Researcher: The target is a thioredoxin-like protein from Pseudomonadota, possibly a single domain of it: MHRKLLPALVMAATAFSPALATAAELLMLEQPGCAWCARFNAEIAPAWPKTDEGRRAPLRRVDITMPWPEDLVDVRKERFTPTFVLMEDGKEVGRLIGYVGDEFFWFRIGELLSKLPADDS

The starting binder is a nanobody: DVQLVESGGGLVQAGGSLRLSCAASGFTISKYTLYWGRQAPGKGREWVSGINNDGDRKAYASSVKGRFTISRDNAKNTLYLQMNNLKPEDTALYYCAKSEWINGVLEFYWGQGTQVTVSS

Backbone model:
């Protein structure tokens, strides 16, 4: 008498891997002689890596007067400096144009960062 | 059909007070961060104050901190700016704005403005 072998229950361990930890970064589009860039460098930049915001999106500087990086080919150039572009996995999530002091920077960067990880697009 | 209409500007002597209103139509303000900006004669437009959708985060330019208060009334769909201890350098056209993310870009929709003139 042949016993039917039931197929082994395939427990698909479809771990919901969070998509690979998103490599977020904050681009600072800058140029030499930019007075507002100098203010950001004095008022925000030293603290940035020490904040939750800065650890989540490390600062990357892009001098707009130099050849555009190949990995940013899909990022629209901007002549106004400073401009802050939030990147997630090599794609732009959003941008802030200008720096007009630390109070509005922290206010607006919170608005920009809120577009990270809840983005189901 | 999004509209922001400022009111409450006028002439005031230094040390006086004004309350600006920004009536919104065509959208519900409760979902948006709102701002006040101003443009003085011979200067570019500058940010004055901002308030998030819940009203629990506010920002002020250093030149107005302690004198101006931003507030919102979501039930009336209206943004406010209480301006106290006004100075001649506060003379400007005052605008409200909302921010919105459009295709990953933070964009601003501005009202028409209301004039504030502070005499010395």
């Amino acid at each position: 008498m042949h016993r039917k072998l039931l197929p082994a229950l395939v427990m698909a361990a479809t771990a919901f891997s969070p998509a690979l930890a998103t490599a977020a970064e904050l681009l600072m589009l800058e140029q030499p002689g930019c007075a507002w860039c100098a203010r950001f460098n004095a008022e925000i930049a030293p603290a940035w890596p020490k904040t939750d915001e800065g650890r989540r999106a490390p600062l990357r500087r892009v001098d707009i007067t130099m050849p555009w990086p190949e990995d940013l080919v899909d990022v629209r150039k901007e002549r106004f400096t400073p401009t802050f572009v939030l990147m997630e996995d090599g794609k732009e999530v959003g941008r802030l144009i200008g720096y007009v002091g630390d109070e509005f920077f922290w206010f607006r960067i919170g608005e920009l960062l809120s577009k990270l990880p809840a983005d189901d697009s | 059909d999004v509209q922001l209409v400022e009111s409450g500007g006028g002439l005031v002597q230094a040390g006086g007070s004004l309350r600006l209103s920004c009536a919104a139509s065509g959208f519900t303000i409760s979902k948006y961060t709102l701002y006040w900006g101003r443009q003085a004669p011979g200067k570019g437009r500058e940010w004055v104050s901002g308030i998030n959708n819940d009203g629990d985060r506010k920002a002020y330019a250093s030149s107005v901190k302690g004198r101006f208060t931003i507030s919102r009334d979501n039930a009336k769909n209206t943004l406010y700016l209480q301006m106290n201890n006004l100075k001649p350098e506060d003379t400007a056209l005052y605008y409200c704005a909302k921010s919105e993310w459009i295709n990953g870009v933070l964009e601003f929709y501005w009202g028409q403005g209301t004039q504030v003139t502070v005499s010395s």

Where do they meet?

Modeller: All structures and outcomes here are inferred from computer predictions rather than measured. Numbering runs sequentially along each chain, not by an antibody scheme. The site spans a helical stretch of the target from E103 to K115, a strand from E92 to I97, and loop residues R76 and V100. Binder T33, Y35, W47, R57 and A59 cover target F104 and F107, while CDR3 reaches target R108, E111, L112 and K115.

Researcher: What does G to M at position 104 do? This CDR3 glycine only grazes target V93, G94 and R95.

Modeller: The modelled interface improves, and this candidate becomes the template, the design on which further changes are made. The methionine rests against target E92 and forms a backbone hydrogen bond with R95, though binder R57 loses its bond to the backbone of target W106. The added side chain may help settle the loop along the strand.

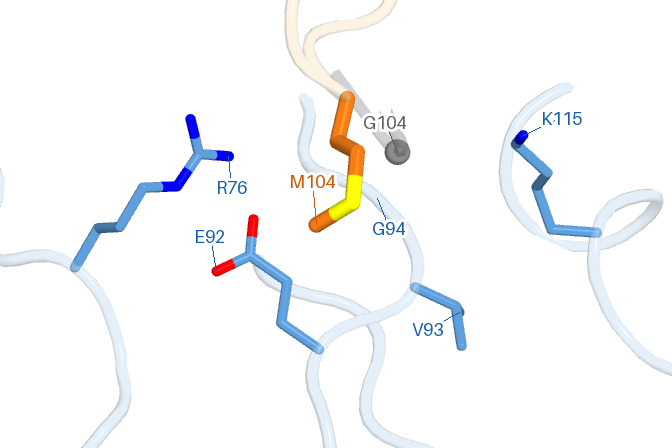
G to M at position 104, with the old residue gray, the new one orange, and target R76, E92, V93, G94 and K115 blue. These views use one predicted model apiece and draw its polar contacts as dashes; the text goes by what most predictions agree on, which may be fewer bonds.

Researcher: And S to I at position 99, where the CDR3 serine hydrogen-bonds to target E111?

Modeller: Predicted affinity is much lower. The model cannot place this candidate reliably, so its contacts are unknown. Isoleucine has no hydroxyl to offer the glutamate and may be too bulky here.

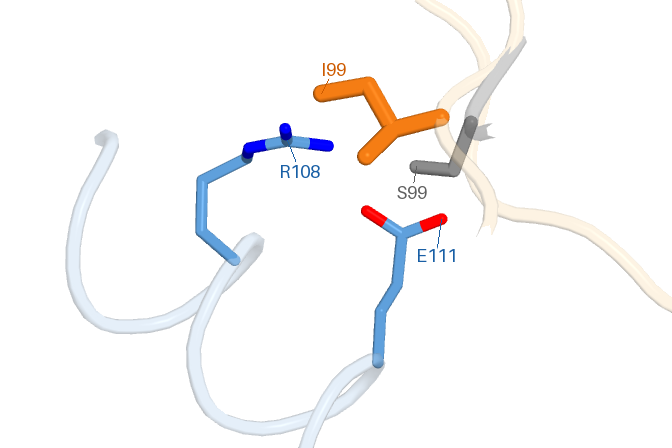
S to I at position 99, overlaid on the template's pose beside target R108 and E111.

Researcher: What about L to D at position 106 in CDR3? The leucine touches target L96, R108 and E111, and its backbone hydrogen-bonds to R95 and R108.

Modeller: Predicted binding is reduced. Aspartate forms a salt bridge with target R108, but the leucine's packing and backbone bonds disappear, as do contacts made by binder S99, N103 and V105. The charge pair apparently cannot replace a nonpolar side chain lying between strand and helix.

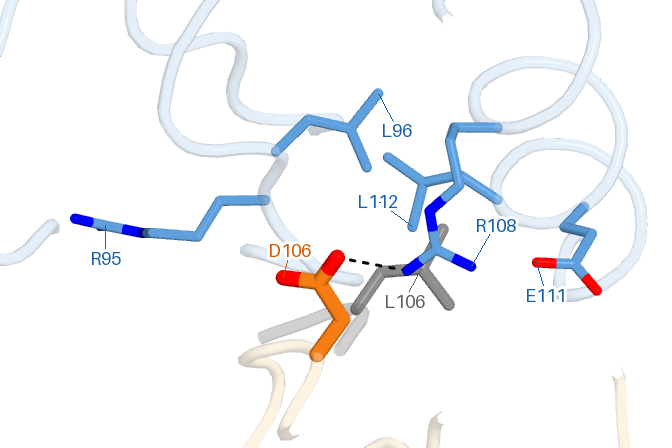
L to D at position 106, with target R95, L96, R108, E111 and L112.

Researcher: In CDR2, A59 lies against target E103 and F107. How does A to V at position 59 fare?

Modeller: It is predicted to bind better and is carried forward. Valine keeps both contacts and adds target F104, although binder T33 and Y35 each lose a contact with target E111. A little more hydrophobic bulk probably fits the two aromatic rings more snugly.

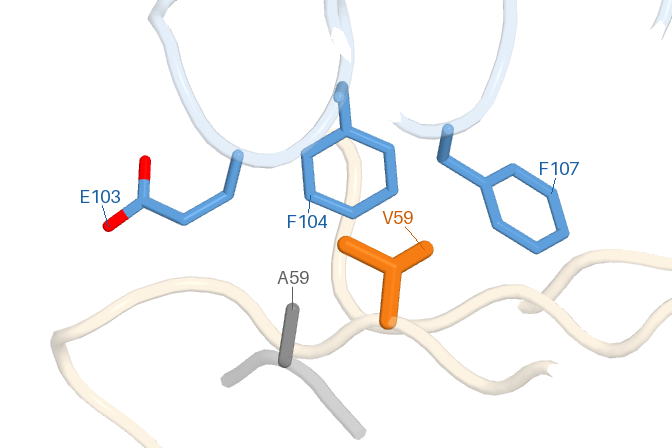
A to V at position 59, with target E103, F104 and F107.

Researcher: Take two CDR3 changes together, L to M at position 106 and E to Q at position 107. The leucine now touches target L96 and R108 and pairs with the R95 backbone, while the glutamate has no consistent partner.

Modeller: Predicted affinity is higher, so both enter the template. Methionine retains those contacts and also reaches target E111, while the glutamine finds no lasting contact. Binder T33 gains a hydrogen bond to target E111, and binder Y35 meets target R108. Methionine's flexibility may suit this spot, but neither change can be credited alone.

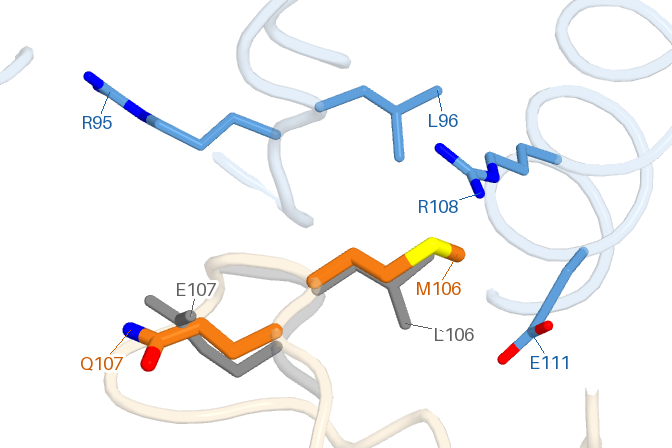
L to M at position 106 and E to Q at position 107, with target R95, L96, R108 and E111.

Researcher: What happens with G to P at position 50? This CDR2 glycine just brushes target F104 and F107.

Modeller: The modelled interface deteriorates sharply. Proline contacts both rings, but binder Y35 loses target F107, and binder W47 loses target V100 and R108. Filling this space, or constraining the backbone, may disturb the neighbours' packing.

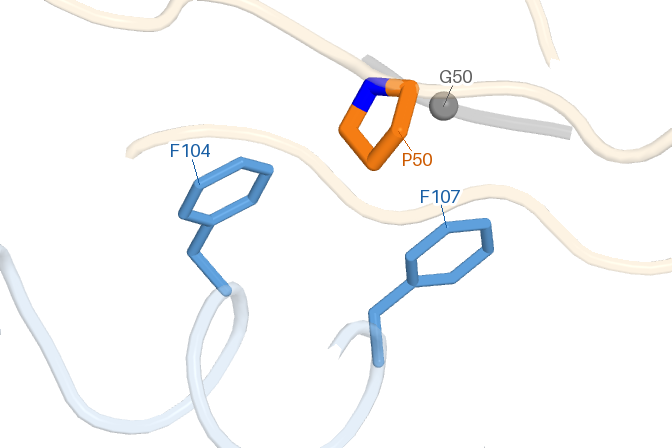
G to P at position 50, with target F104 and F107.

Researcher: And V to S at position 59, where valine sits against target E103, F104 and F107?

Modeller: That candidate is far less likely to bind, by the model. The binder shifts, and serine keeps only target F104. Binder Y35 and W47 lose contacts with target R108, and binder R57 loses its bond to the target F107 backbone. A small polar group seems poorly matched to this aromatic patch.

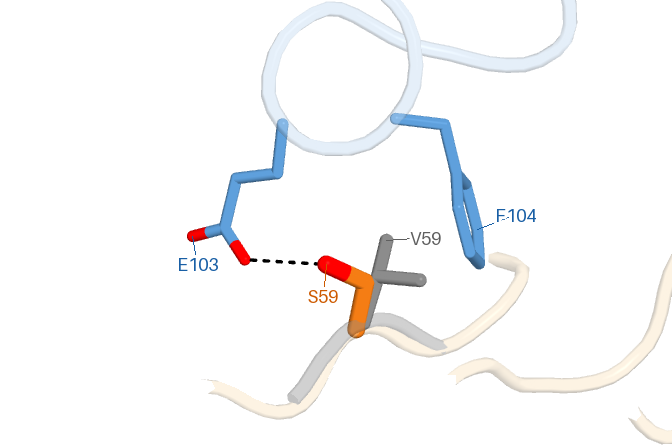
V to S at position 59, with the template overlaid on the new pose beside target E103 and F104.

Researcher: Suppose G to L at position 50 comes with V to L at position 59. Both old residues face target F104 and F107, the glycine only lightly.

Modeller: Predicted binding is greatly reduced, and no dependable pose emerges. Two larger side chains may overcrowd the patch, though their effects cannot be separated.

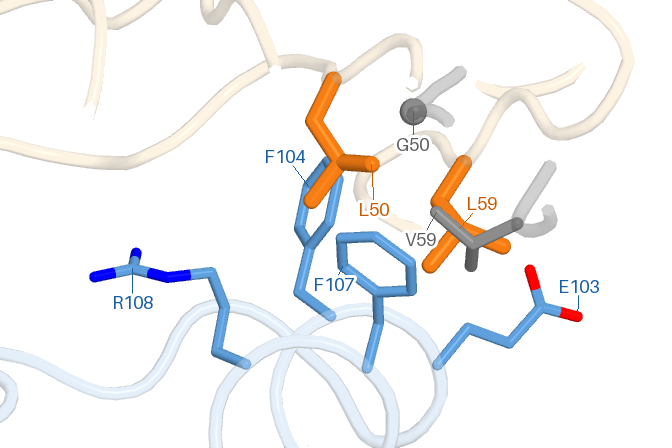
G to L at position 50 and V to L at position 59, with target E103, F104, F107 and R108.

Researcher: Binder V105, in CDR3, leans on target R95 and I97. What does V to E at position 105 give?

Modeller: Predicted binding is essentially unchanged, and the template keeps valine. Glutamate preserves both contacts and adds a salt bridge to target R76. The cost of drawing the charges out of water may cancel that gain.

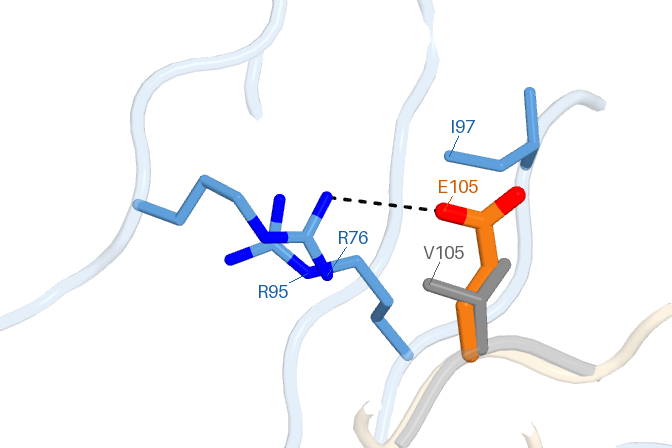
V to E at position 105, with target R76, R95 and I97.

Researcher: How about G to Y at position 50, replacing the glycine that skims target F104 and F107?

Modeller: It is predicted to bind much worse. There is no trustworthy pose to inspect, but the target's rings probably leave no room for tyrosine.

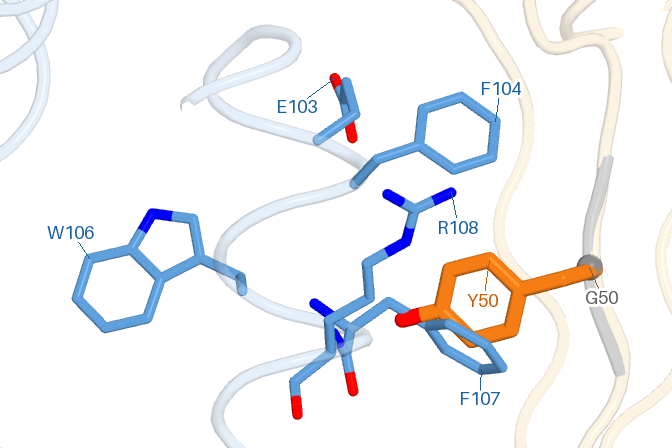
G to Y at position 50, overlaid on the template's pose with target E103, F104, W106, F107 and R108.

Researcher: And M to I at position 104? The methionine now touches target E92 and V93 and bonds to the R95 backbone.

Modeller: Predicted affinity is far lower. Isoleucine keeps all those contacts, so they do not explain the result. Elsewhere, binder Y35 loses target R108, and binder W101 loses a hydrogen bond to target E111, while binder T33 gains packing there. Branching close to the backbone might alter how the loop sits.

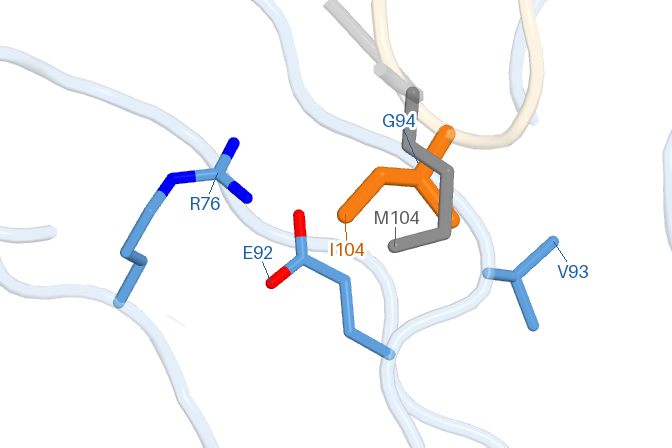
M to I at position 104, with target R76, E92, V93 and G94.

Researcher: What of V to M at position 59, given valine's contacts with target E103, F104 and F107?

Modeller: The modelled interface deteriorates markedly. Methionine touches the same residues, and binder S99 regains its bond to target E111, but binder Y35 and W47 lose target R108 and V100 respectively. The longer chain may push the neighbouring surfaces apart.

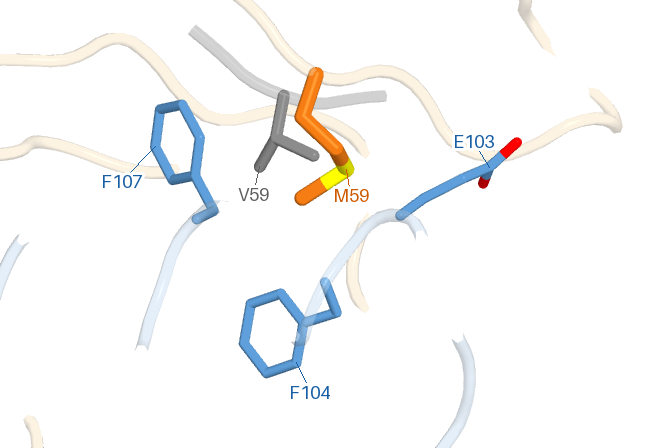
V to M at position 59, with target E103, F104 and F107.

Researcher: Binder N52, in CDR2, hardly reaches target F107. What follows from N to I at position 52?

Modeller: By the model, this candidate is much less likely to bind. Isoleucine packs against target F107, and binder T33, Y35 and S99 gain contacts with target E111. However, binder Y35 loses target R108, and binder R57 loses its bond to the target backbone. The new packing may come at the expense of a better overall fit.

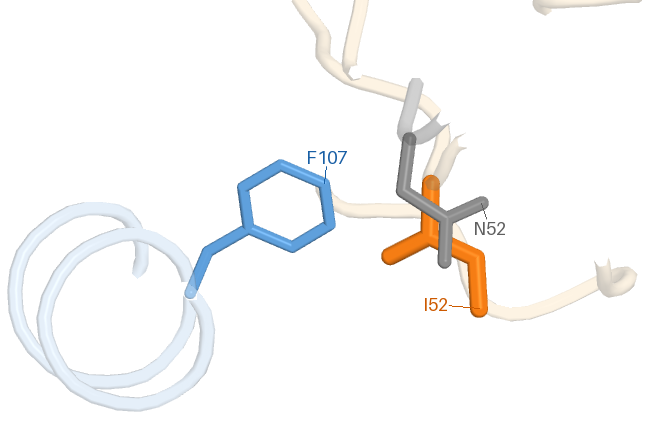
N to I at position 52, with target F107.

Researcher: Consider K to I at position 58 together with V to M at position 59. The CDR2 lysine grazes target F107, and the valine contacts target E103, F104 and F107.

Modeller: Predicted binding is strongly reduced. Isoleucine remains peripheral, and methionine keeps valine's partners. Binder Y35 and W47 lose the same contacts as with methionine alone, suggesting that the change at 58 fails to offset it.

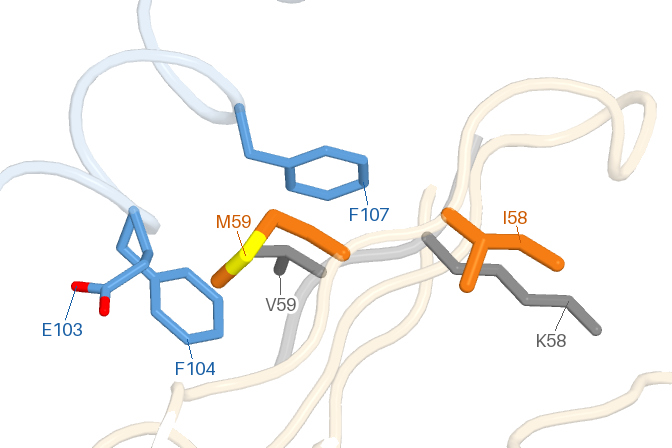
K to I at position 58 and V to M at position 59, with target E103, F104 and F107.

Researcher: What about T to Y at position 33 with G to Y at position 50? The CDR1 threonine touches target F107 and hydrogen-bonds to E111, while the glycine lightly meets target F104 and F107.

Modeller: The pair is predicted to bind far worse, with no reliable placement. Tyrosine at 50 does that alone, so this says little about position 33.

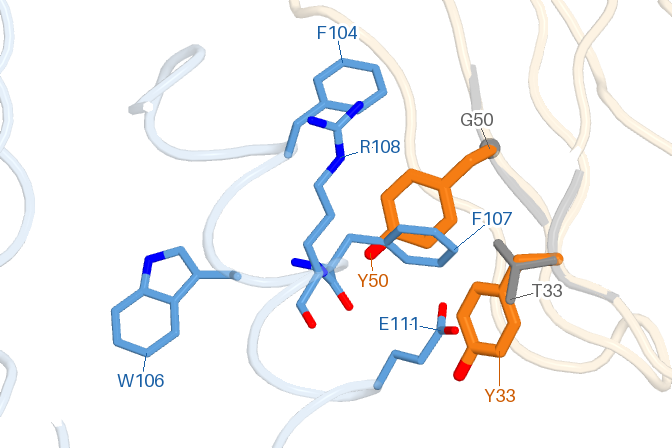
T to Y at position 33 and G to Y at position 50, overlaid on the template's pose with target F104, W106, F107, R108 and E111.

Researcher: Which candidate ranks highest overall?

Modeller: The one carrying V59, M104, M106 and Q107. It has a confidently modelled interface and is predicted to bind far better than the start: DVQLVESGGGLVQAGGSLRLSCAASGFTISKYTLYWGRQAPGKGREWVSGINNDGDRKVYASSVKGRFTISRDNAKNTLYLQMNNLKPEDTALYYCAKSEWINMVMQFYWGQGTQVTVSS

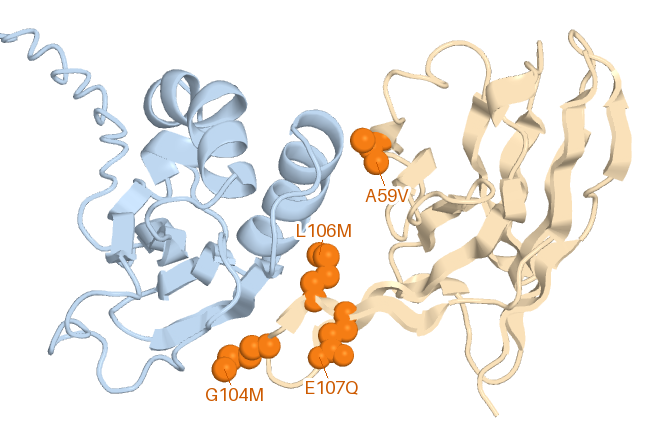
The whole final complex, with the target pale blue, the binder pale orange and the side chains that differ from the start as orange spheres.

Researcher: So what does this target want from a binder?

Modeller: The predictions favor a close fit around target F104 and F107, supplied by aromatic binder Y35 and W47, a compact hydrophobic valine at 59, and glycine at 50. Around that patch, binder T33 and W101 hydrogen-bond to target E111, binder Y35 to target R108, and binder R57 to the target backbone, while binder K65 pairs with target E103. Along the strand, they favor backbone bonds to target R95 from binder positions 104 and 106, with flexible methionine at 104 and a nonpolar chain at 106. Position 105 accepts valine or glutamate.

They disfavor added bulk at binder position 50, serine or methionine at 59, aspartate at 106, and isoleucine at 52, 99 or 104. An extra contact or salt bridge need not raise predicted affinity, and several of the poorest candidates lose the hold of binder Y35 on target R108, so that contact appears worth preserving.